Designing a minibinder for a bacterial DNA-binding protein

A surface that mixes small hydrophobic side chains with long, charged ones poses two chemical problems. A binder must cover the nonpolar patches without crowding them, and it must leave the neighbouring charges exposed to water or paired with a partner. Our target, a bacterial DNA-binding protein, offers such a surface, mostly helical, with a strand edge available for backbone hydrogen bonds.

Target sequence: MTTVYVETSILSYLTARPTRDLLATARQQMTREWWDTRRARFDLFVSPLVEQEVRRGDPDAARRRVEAAHIALAAVHGMDYLLTWNCRHIDNAETKPVIRSVCARHGYACPEICTPEELMGDQDEC

Starting binder: SREELRQRVLKLMLSDLISEFEEEGIEEDEEKEIREAQKIIDATEAKVVPIPAGTKINPKNFKKVIKELVENN

Predicted starting complex, target first:
């Protein structure tokens, strides 16, 4: 069954309190919908890094080391998808080719980096 | 061992990724960032853990649920 590494921001939006920020509200709603209606199609995984981040309650630092660690964990474990809302260095059109190059350099396929909206099974929506 | 190989590759991949990532408008010590990332890998034992089907996640339980998943694997 298709495998998905669930990056910390997914849990953050899944459990966040209501907010006045329209973008954050939309992400909360899309994340909840995916979790409730689509996740059964996938084998989901987290890591001790995700546990560490949820325990600390402070994942907002855009740290290169944390972002890189999530990617590397997903790649070396052969995950089909890396599910995230982190657009700075994980789900970013400028960095995805770089990530693919690094994974290939070490002999690993790059997981498909995407958002919950992208995994709603709407590849045939027209 | 296979686990040792995975940890070695993961650390090398981490180093490469950190070197390729740029933090816009922020000055950072790349060597320090790499050292800190390697500590993360060591502390996490380079593993992933499954979230069982039917697992419920809400604001009241999620920290405990994730902690138990990690501790039981």
């Amino acid at each position: 069954m298709t495998t998905v590494y669930v990056e910390t921001s997914i849990l953050s939006y899944l459990t966040a309190r209501p907010t006045r920020d329209l973008l954050a509200t939309a992400r909360q709603q899309m994340t909840r919908e995916w979790w409730d209606t689509r996740r059964a199609r996938f084998d989901l995984f987290v890591s001790p890094l995700v546990e560490q981040e949820v325990r600390r309650g402070d994942p907002d630092a855009a740290r290169r080391r944390v972002e890189a660690a999530h990617i590397a964990l997903a790649a070396v474990h052969g995950m089909d998808y890396l599910l995230t809302w982190n657009c700075r260095h994980i789900d970013n059109a400028e960095t995805k080719p770089v990530i693919r190059s690094v994974c290939a350099r070490h002999g690993y396929a790059c997981p498909e980096i995407c958002t919950p909206e992208e995994l709603m099974g709407d590849q045939d929506e027209c | 061992s296979r686990e040792e190989l995975r940890q070695r590759v993961l650390k090398l991949m981490l180093s490469d990724l950190i070197s390729e990532f740029e933090e816009e408008g922020i000055e950072e010590d790349e060597e320090k960032e790499i050292r800190e990332a390697q500590k993360i890998i060591d502390a996490t034992e380079a593993k992933v853990v499954p979230i069982p089907a039917g697992t419920k996640i809400n604001p009241k339980n999620f920290k405990k649920v994730i902690k138990e998943l990690v501790e039981n694997n």

Every structure and binding effect described here is computed, and none of these binders has been made or assayed.

The binder has three helices. The first lies along the target's A68, A72 and V76, the second passes target R65, and a long loop runs beside target L44 to V46 before the third reaches target L11 and V54. Each mutant is compared with the parent sequence, meaning the best design so far. Changes are always in the binder, and target residues are identified as such.

1. F21→K. In the first helix, F21 rests against target R64, A68, I71 and I99, with a backbone hydrogen bond to that arginine. Predicted binding is about the same, so the parent sequence stays. Lysine gives up these contacts but forms a salt bridge with target E67, which may offset the lost nonpolar burial.

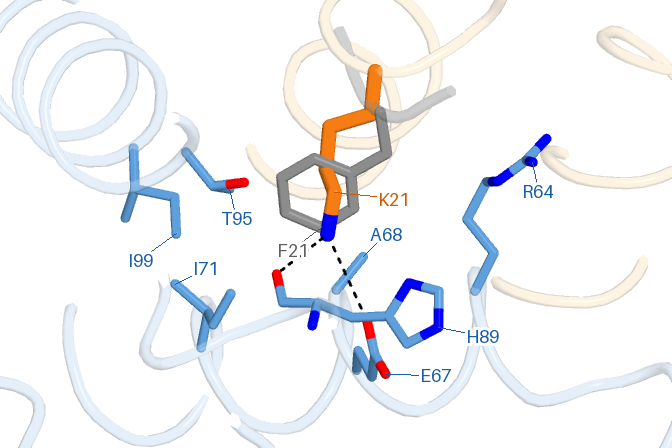
F21→K near target R64, E67, A68, I71 and I99, with the old side chain gray, the new one orange and target residues blue. Only one of the repeated predictions is pictured each time, with dashes for its possible hydrogen bonds; only those that persist from model to model count as bonds in the text.

2. V70→I. This third-helix valine touches target P48 and E51. The change is predicted to leave binding essentially unaltered and is not kept. Isoleucine also reaches target S47, but the extra carbon apparently buries too little to matter.

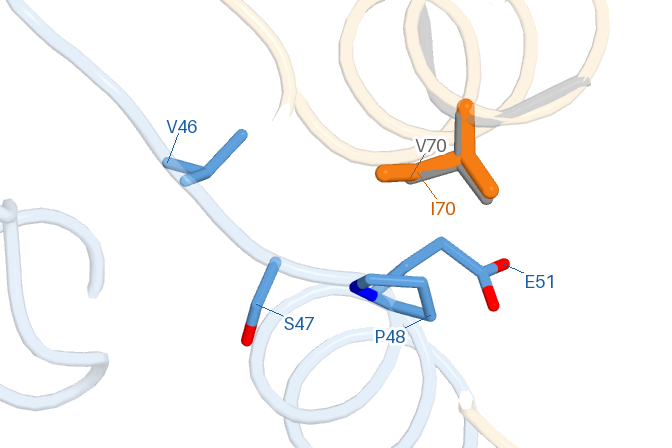
V70→I beside target S47, P48 and E51.

3. L14→A. Midway along the first helix, L14 lies against target A68 and A69. Alanine is predicted to boost binding, and this mutant becomes the parent sequence. A14 retains only the contact with target A68, while binder R6 gains a hydrogen bond to the backbone of target V76 and other contacts along the helix rearrange. A smaller side chain probably lets the two helices settle together more comfortably.

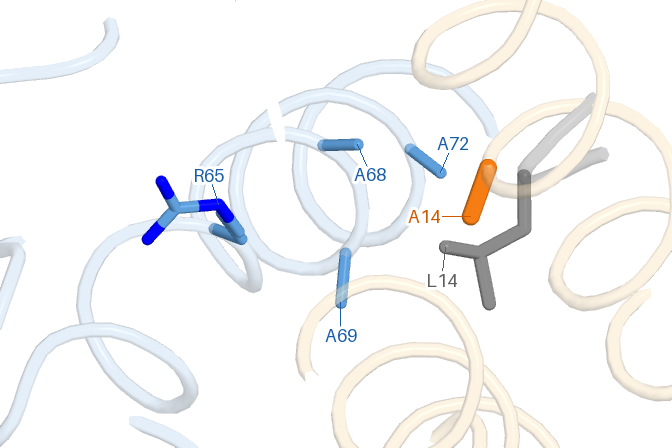
L14→A facing target R65, A68, A69 and A72.

4. A14→R + I18→F + P50→E + G54→E. A14 and I18 both touch target A68; in the long loop, P50 meets target F45 and G54 grazes target R39. Together the changes are predicted to diminish binding sharply. The binder shifts, F18 reaches toward target I71 and I99, and binder R6 loses its hold on target V76 and H77. Added bulk in the first helix may force the move, and E50 near target D43 may add repulsion.

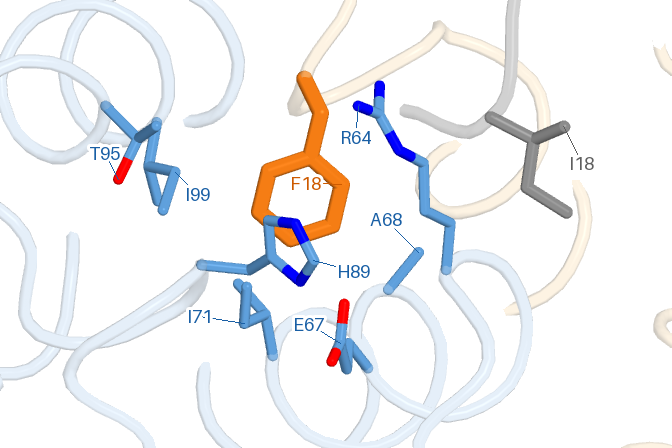
I18→F among target E67, A68, I71, T95 and I99, with the parent overlaid on the mutant.

5. F21→L. In the current parent sequence, F21 contacts target I99. No appreciable difference in binding is predicted, and phenylalanine stays. Leucine leans on target T95 and V98 instead, while binder E22 gains a salt bridge with target R65. Like the lysine result, this suggests that position 21 does not need a ring.

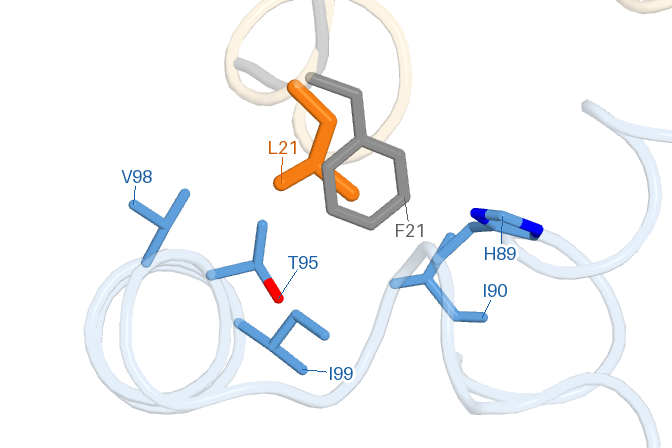
F21→L near target T95, V98 and I99.

6. I18→V + E33→M + I51→M + G54→M. I18 touches target A68, and E33 in the second helix pairs with target R65. I51 contacts target W35, L44 and V46, hydrogen-bonding to the leucine's backbone, while G54 skims target R39. This mutant is predicted to diminish binding severely. The complex cannot be modelled reliably, so new contacts are unknown. Losing the salt bridge while disturbing the loop is a plausible but unproven cause.

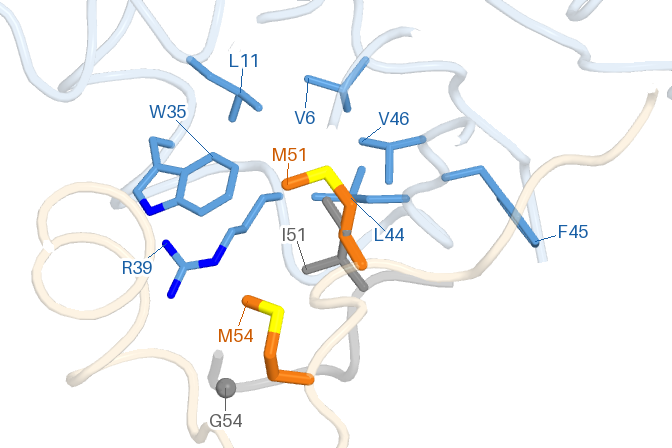
I51→M + G54→M near target W35, R39, L44 and V46.

7. I26→M. I26, in the loop after the first helix, touches target T95. Predicted binding holds level, and the change is not adopted. Methionine finds no lasting partner, which suggests that the original contact contributes little.

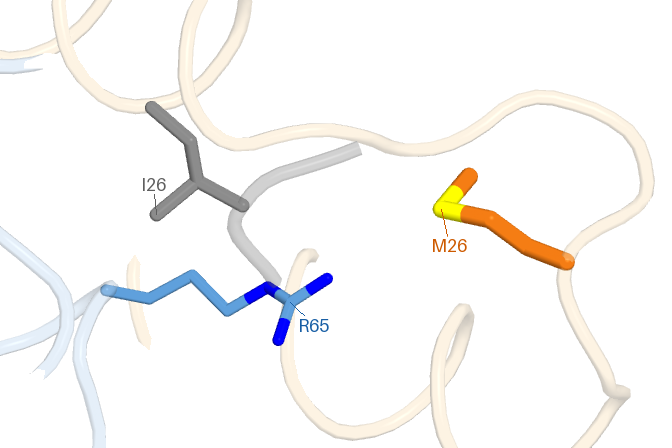
I26→M and target R65, with the parent overlaid on the mutant.

8. V48→T. This loop valine nestles among target Y5, F45, H77 and M79. The swap is predicted to be neutral for binding, so valine remains. Threonine keeps the same neighbours, probably because it has nearly the same branched shape and its hydroxyl is tolerated here.

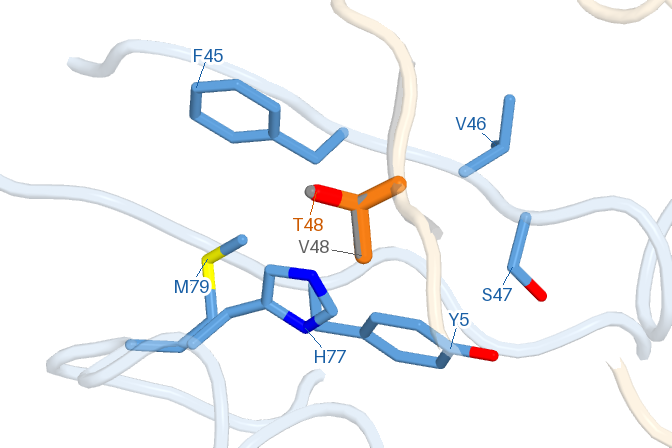
V48→T among target Y5, F45, H77 and M79.

9. I66→L. From the third helix, I66 contacts target L11 and E51. Binding is expected to stay much as it is, and the parent sequence stands. Leucine adds target V46 and V54, but binder R6 loses its hydrogen bond to target V76, so gains and losses may cancel.

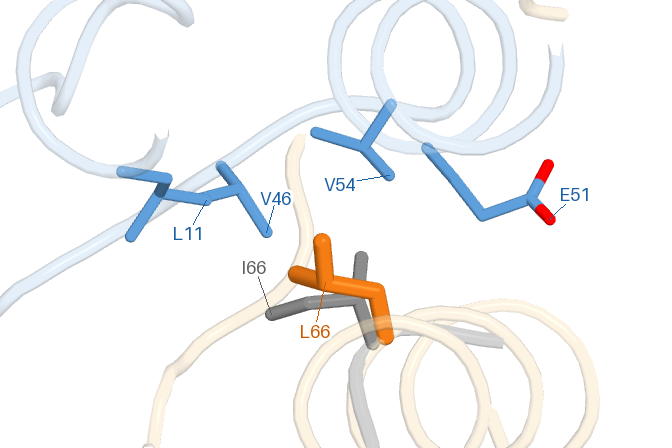
I66→L beside target L11, V46, E51 and V54.

10. L10→H + L12→I + L17→R + E20→T. All lie in the first helix. L10 covers target A72 and L73, L12 brushes target H106, L17 sits among target A68, I71, I99 and V102, and E20 touches target V98 and pairs with target R105. The combination is predicted to diminish binding greatly. The binder moves, and although I12 gains contacts, H10, R17 and T20 have no stable partners. Polar groups probably suit this hydrophobic face poorly, and the lost salt bridge may compound the problem.

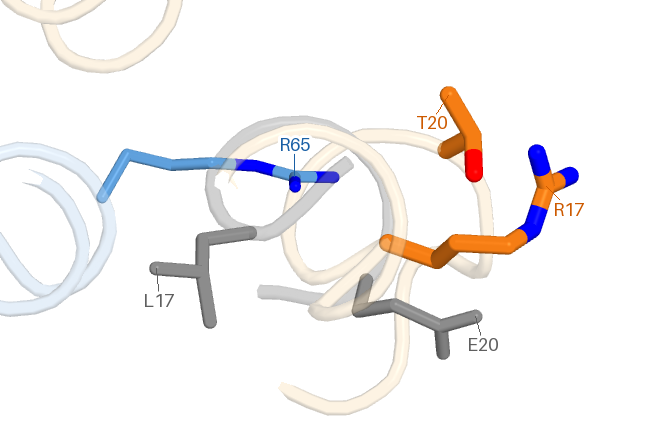
L17→R + E20→T and target R65, with the parent overlaid on the mutant.

11. V9→A + E33→H + N58→F + F62→W. V9 touches target V76, H106 and Y108, and E33 pairs with target R65. N58 grazes target T15, while F62 lies on target T15 and V54. These changes are predicted to diminish binding. W62 extends to target L11 and S12, and F58 still makes little contact. A9 keeps only target Y108, and H33 trades the salt bridge for a hydrogen bond, losses that may outweigh the larger ring's reach.

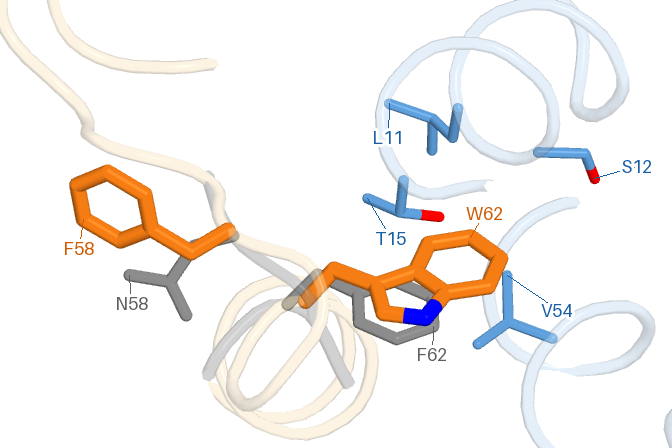
F62→W + N58→F near target L11, S12, T15 and V54.

12. A14→P + L17→F + E28→D + K63→Y. A14 meets target A68, and L17 contacts target A68, I71, I99 and V102. E28 has no steady partner, and K63 touches target V54. We find a mutant predicted to diminish binding substantially. F17 keeps the leucine's neighbours, D28 stays unengaged and Y63 moves to target R55, but P14 loses contact. Proline lacks the amide hydrogen needed within a helix, making it the likeliest culprit, though it is not tested alone.

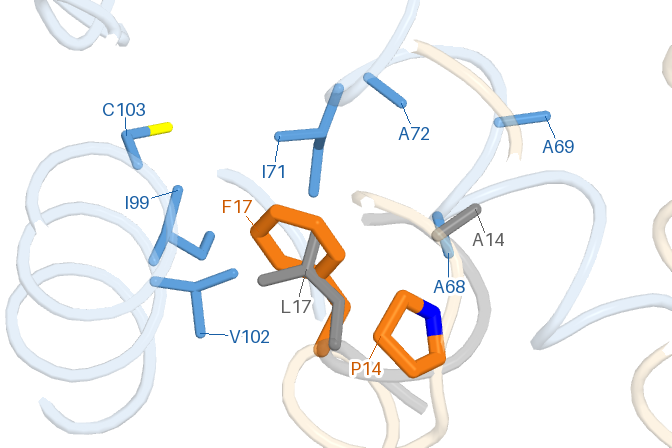
L17→F + A14→P facing target A68, I71, I99 and V102.

13. F21→L + A43→S + F62→L + I66→L. F21 touches target I99, and A43 in the second helix has no regular partner. F62 contacts target T15 and V54, and I66 target L11 and E51. This set is predicted to boost binding and is carried forward as the parent sequence. L21 spans target T95, V98 and I99, S43 stays unengaged, and binder E22 pairs with target R65. L62 adds target L11, and L66 adds target V46 and V54. The leucines may fit better together, but no one change earns the credit: those at 21 and 66 are each predicted to be neutral alone.

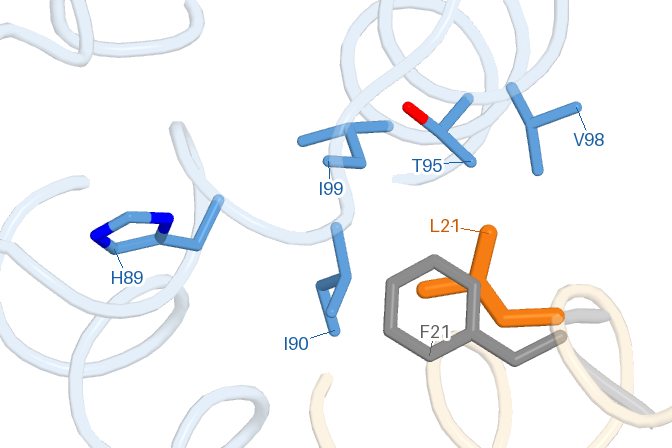
F21→L beside target T95, V98 and I99.

14. K67→F. This third-helix lysine only skims target E51. Predicted binding scarcely moves, and lysine is retained. Phenylalanine makes equally faint contact, so the position probably offers little surface for a ring to bury.

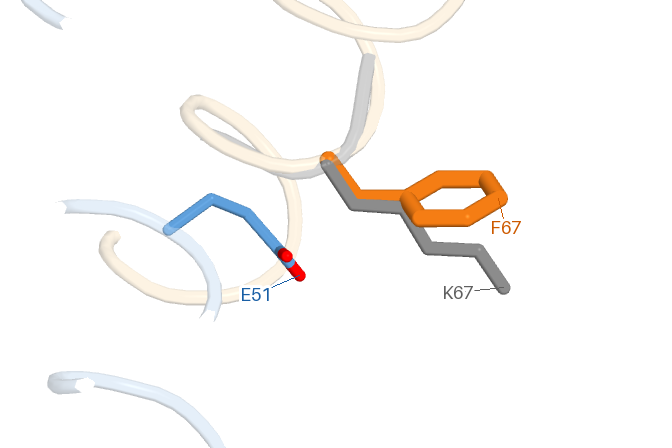
K67→F near target E51.

15. E33→R + E45→K + P50→K + L66→S. E33 touches target A61 and pairs with target R65, while E45 and P50 lie against target P48 and F45, respectively. L66 contacts target L11, V46, E51 and V54. The changes are predicted to diminish binding by a wide margin. K50 gains a salt bridge with target D43, but K45 disengages, R33 puts positive charge beside target R65, and S66 keeps only target E51. Repulsion and an uncovered hydrophobic patch probably both contribute.

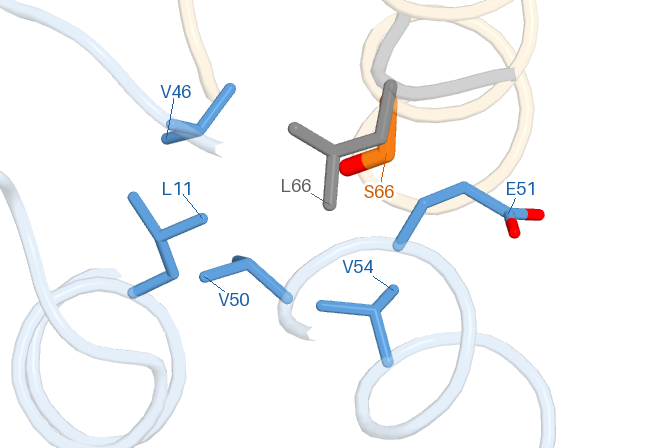
L66→S near target L11, V46, E51 and V54.

16. L12→G + I40→M + A46→Y + K67→P. I40 in the second helix rests on target V66. The others make only light contact: L12 with target H106, A46 with target L73 and H77, and K67 with target E51. This combination is predicted to diminish binding. M40 turns toward target L49, Q52 and E53, Y46 meets target L73, P67 meets target E51, and binder E20 loses its salt bridge to target R105. Glycine and proline may also destabilize their helices.

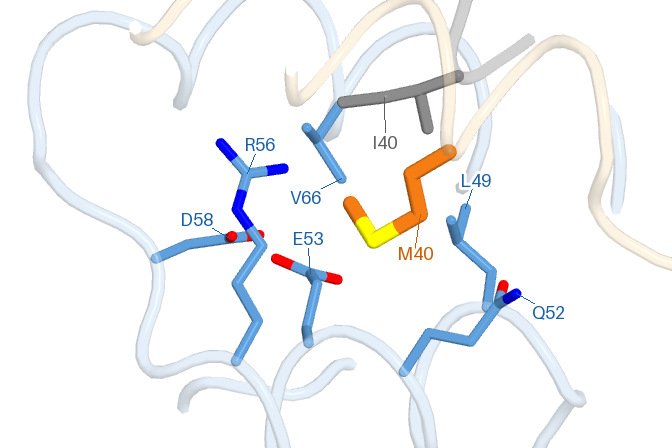
I40→M near target L49, Q52, E53 and V66.

17. V9→N + E30→Y + K47→E + P59→M. V9 contacts target V76, H106 and Y108, and E30 brushes target R65. The loop residues K47 and P59 touch target P48 and T15, respectively. Here the changes are predicted to diminish binding. E47 keeps its neighbour, Y30 has no steady one, and M59 switches to target R17. N9 hydrogen-bonds to target Y108 but gives up the valine's other contacts, possibly a poor exchange of nonpolar burial for a polar bond.

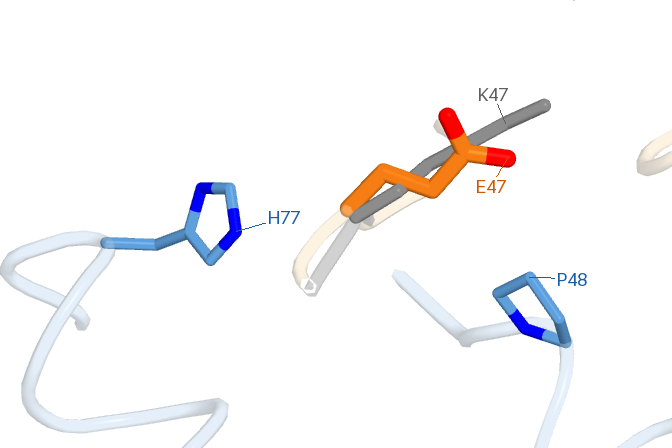
K47→E beside target P48 and H77.

18. I34→Y + P50→I + I51→F + P59→H. I34 leans on target R65, P50 on target F45, and P59 on target T15. I51 contacts target L44 and V46 and pairs with the leucine's backbone. The mutant is predicted to diminish binding. I50 and F51 preserve their contacts, and the ring adds target W35. However, Y34 disengages, H59 makes only glancing contact, and binder E33 loses its salt bridge to target R65. Those losses, or greater loop flexibility without the prolines, may be responsible.

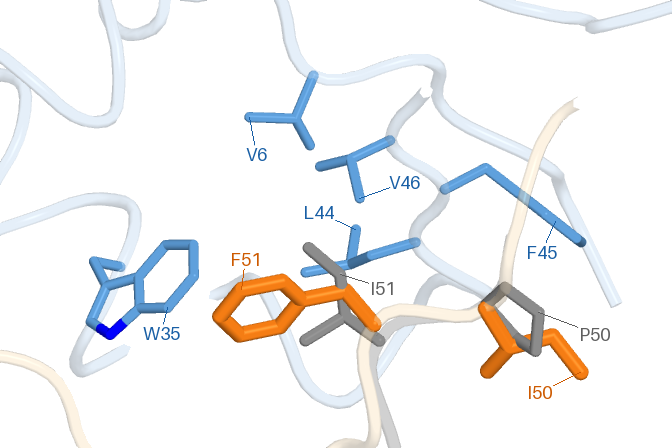
I51→F + P50→I near target W35, L44, F45 and V46.

19. V49→L. This loop valine touches target V46 and hydrogen-bonds to it, backbone to backbone. Predicted binding is effectively unchanged, and valine stays. Leucine preserves the bond and also reaches target S47 and P48, suggesting that the backbone matters more here than side-chain size.

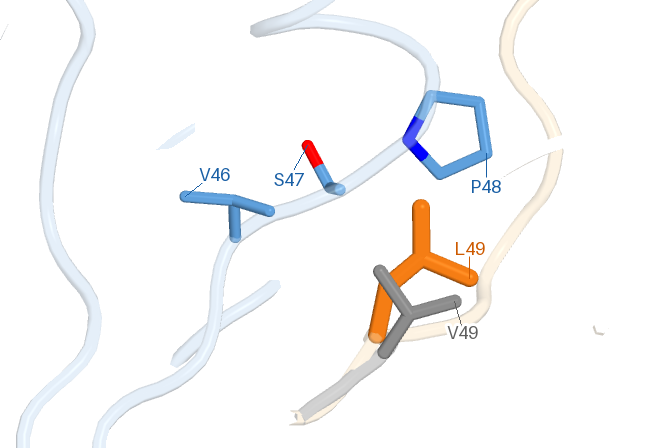
V49→L beside target V46, S47 and P48.

The best design overall is mutant 13, which carries L14→A + F21→L + A43→S + F62→L + I66→L. Relative to the starting binder, these changes are predicted to boost binding greatly, and the interface is modelled with confidence.

Final binder: SREELRQRVLKLMASDLISELEEEGIEEDEEKEIREAQKIIDSTEAKVVPIPAGTKINPKNLKKVLKELVENN

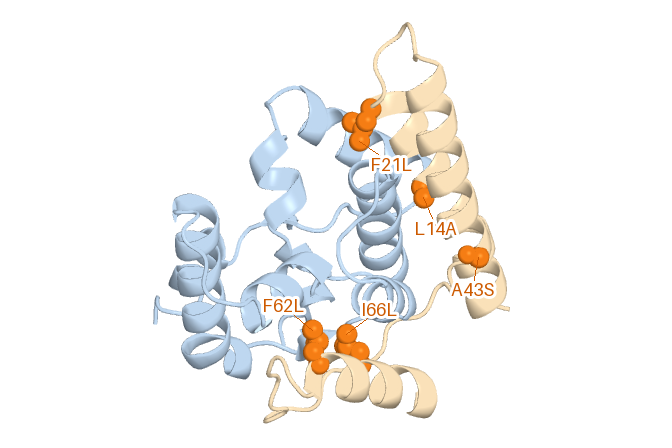
The final complex, with the target pale blue, the binder pale orange and side chains that differ from the start as orange spheres.

What does this target want? The predictions favor a hydrophobic face on the binder's first helix, with V9, L10, M13 and L17 covering the surface around target A72, V76 and I99, and a small alanine at 14 opposite target A68. They favor acidic partners for the surrounding arginines: binder D16 and E20 for target R105, and binder E22 and E33 for target R65.

In the binder's loop, the favored design pairs the backbones of V49 and I51 with target V46 and L44, and places a compact branched residue at 48. In the third helix, leucines at 62 and 66 cover target L11 and V54. Binder positions 21, 26, 67 and 70 tolerate the single changes tried.

The predictions argue against proline or glycine within helices, polar residues on the hydrophobic faces, bulk at binder position 14, and positive charge beside target R65. Apart from the preference for alanine at 14, these cautions come from mutants with several changes and remain inferences.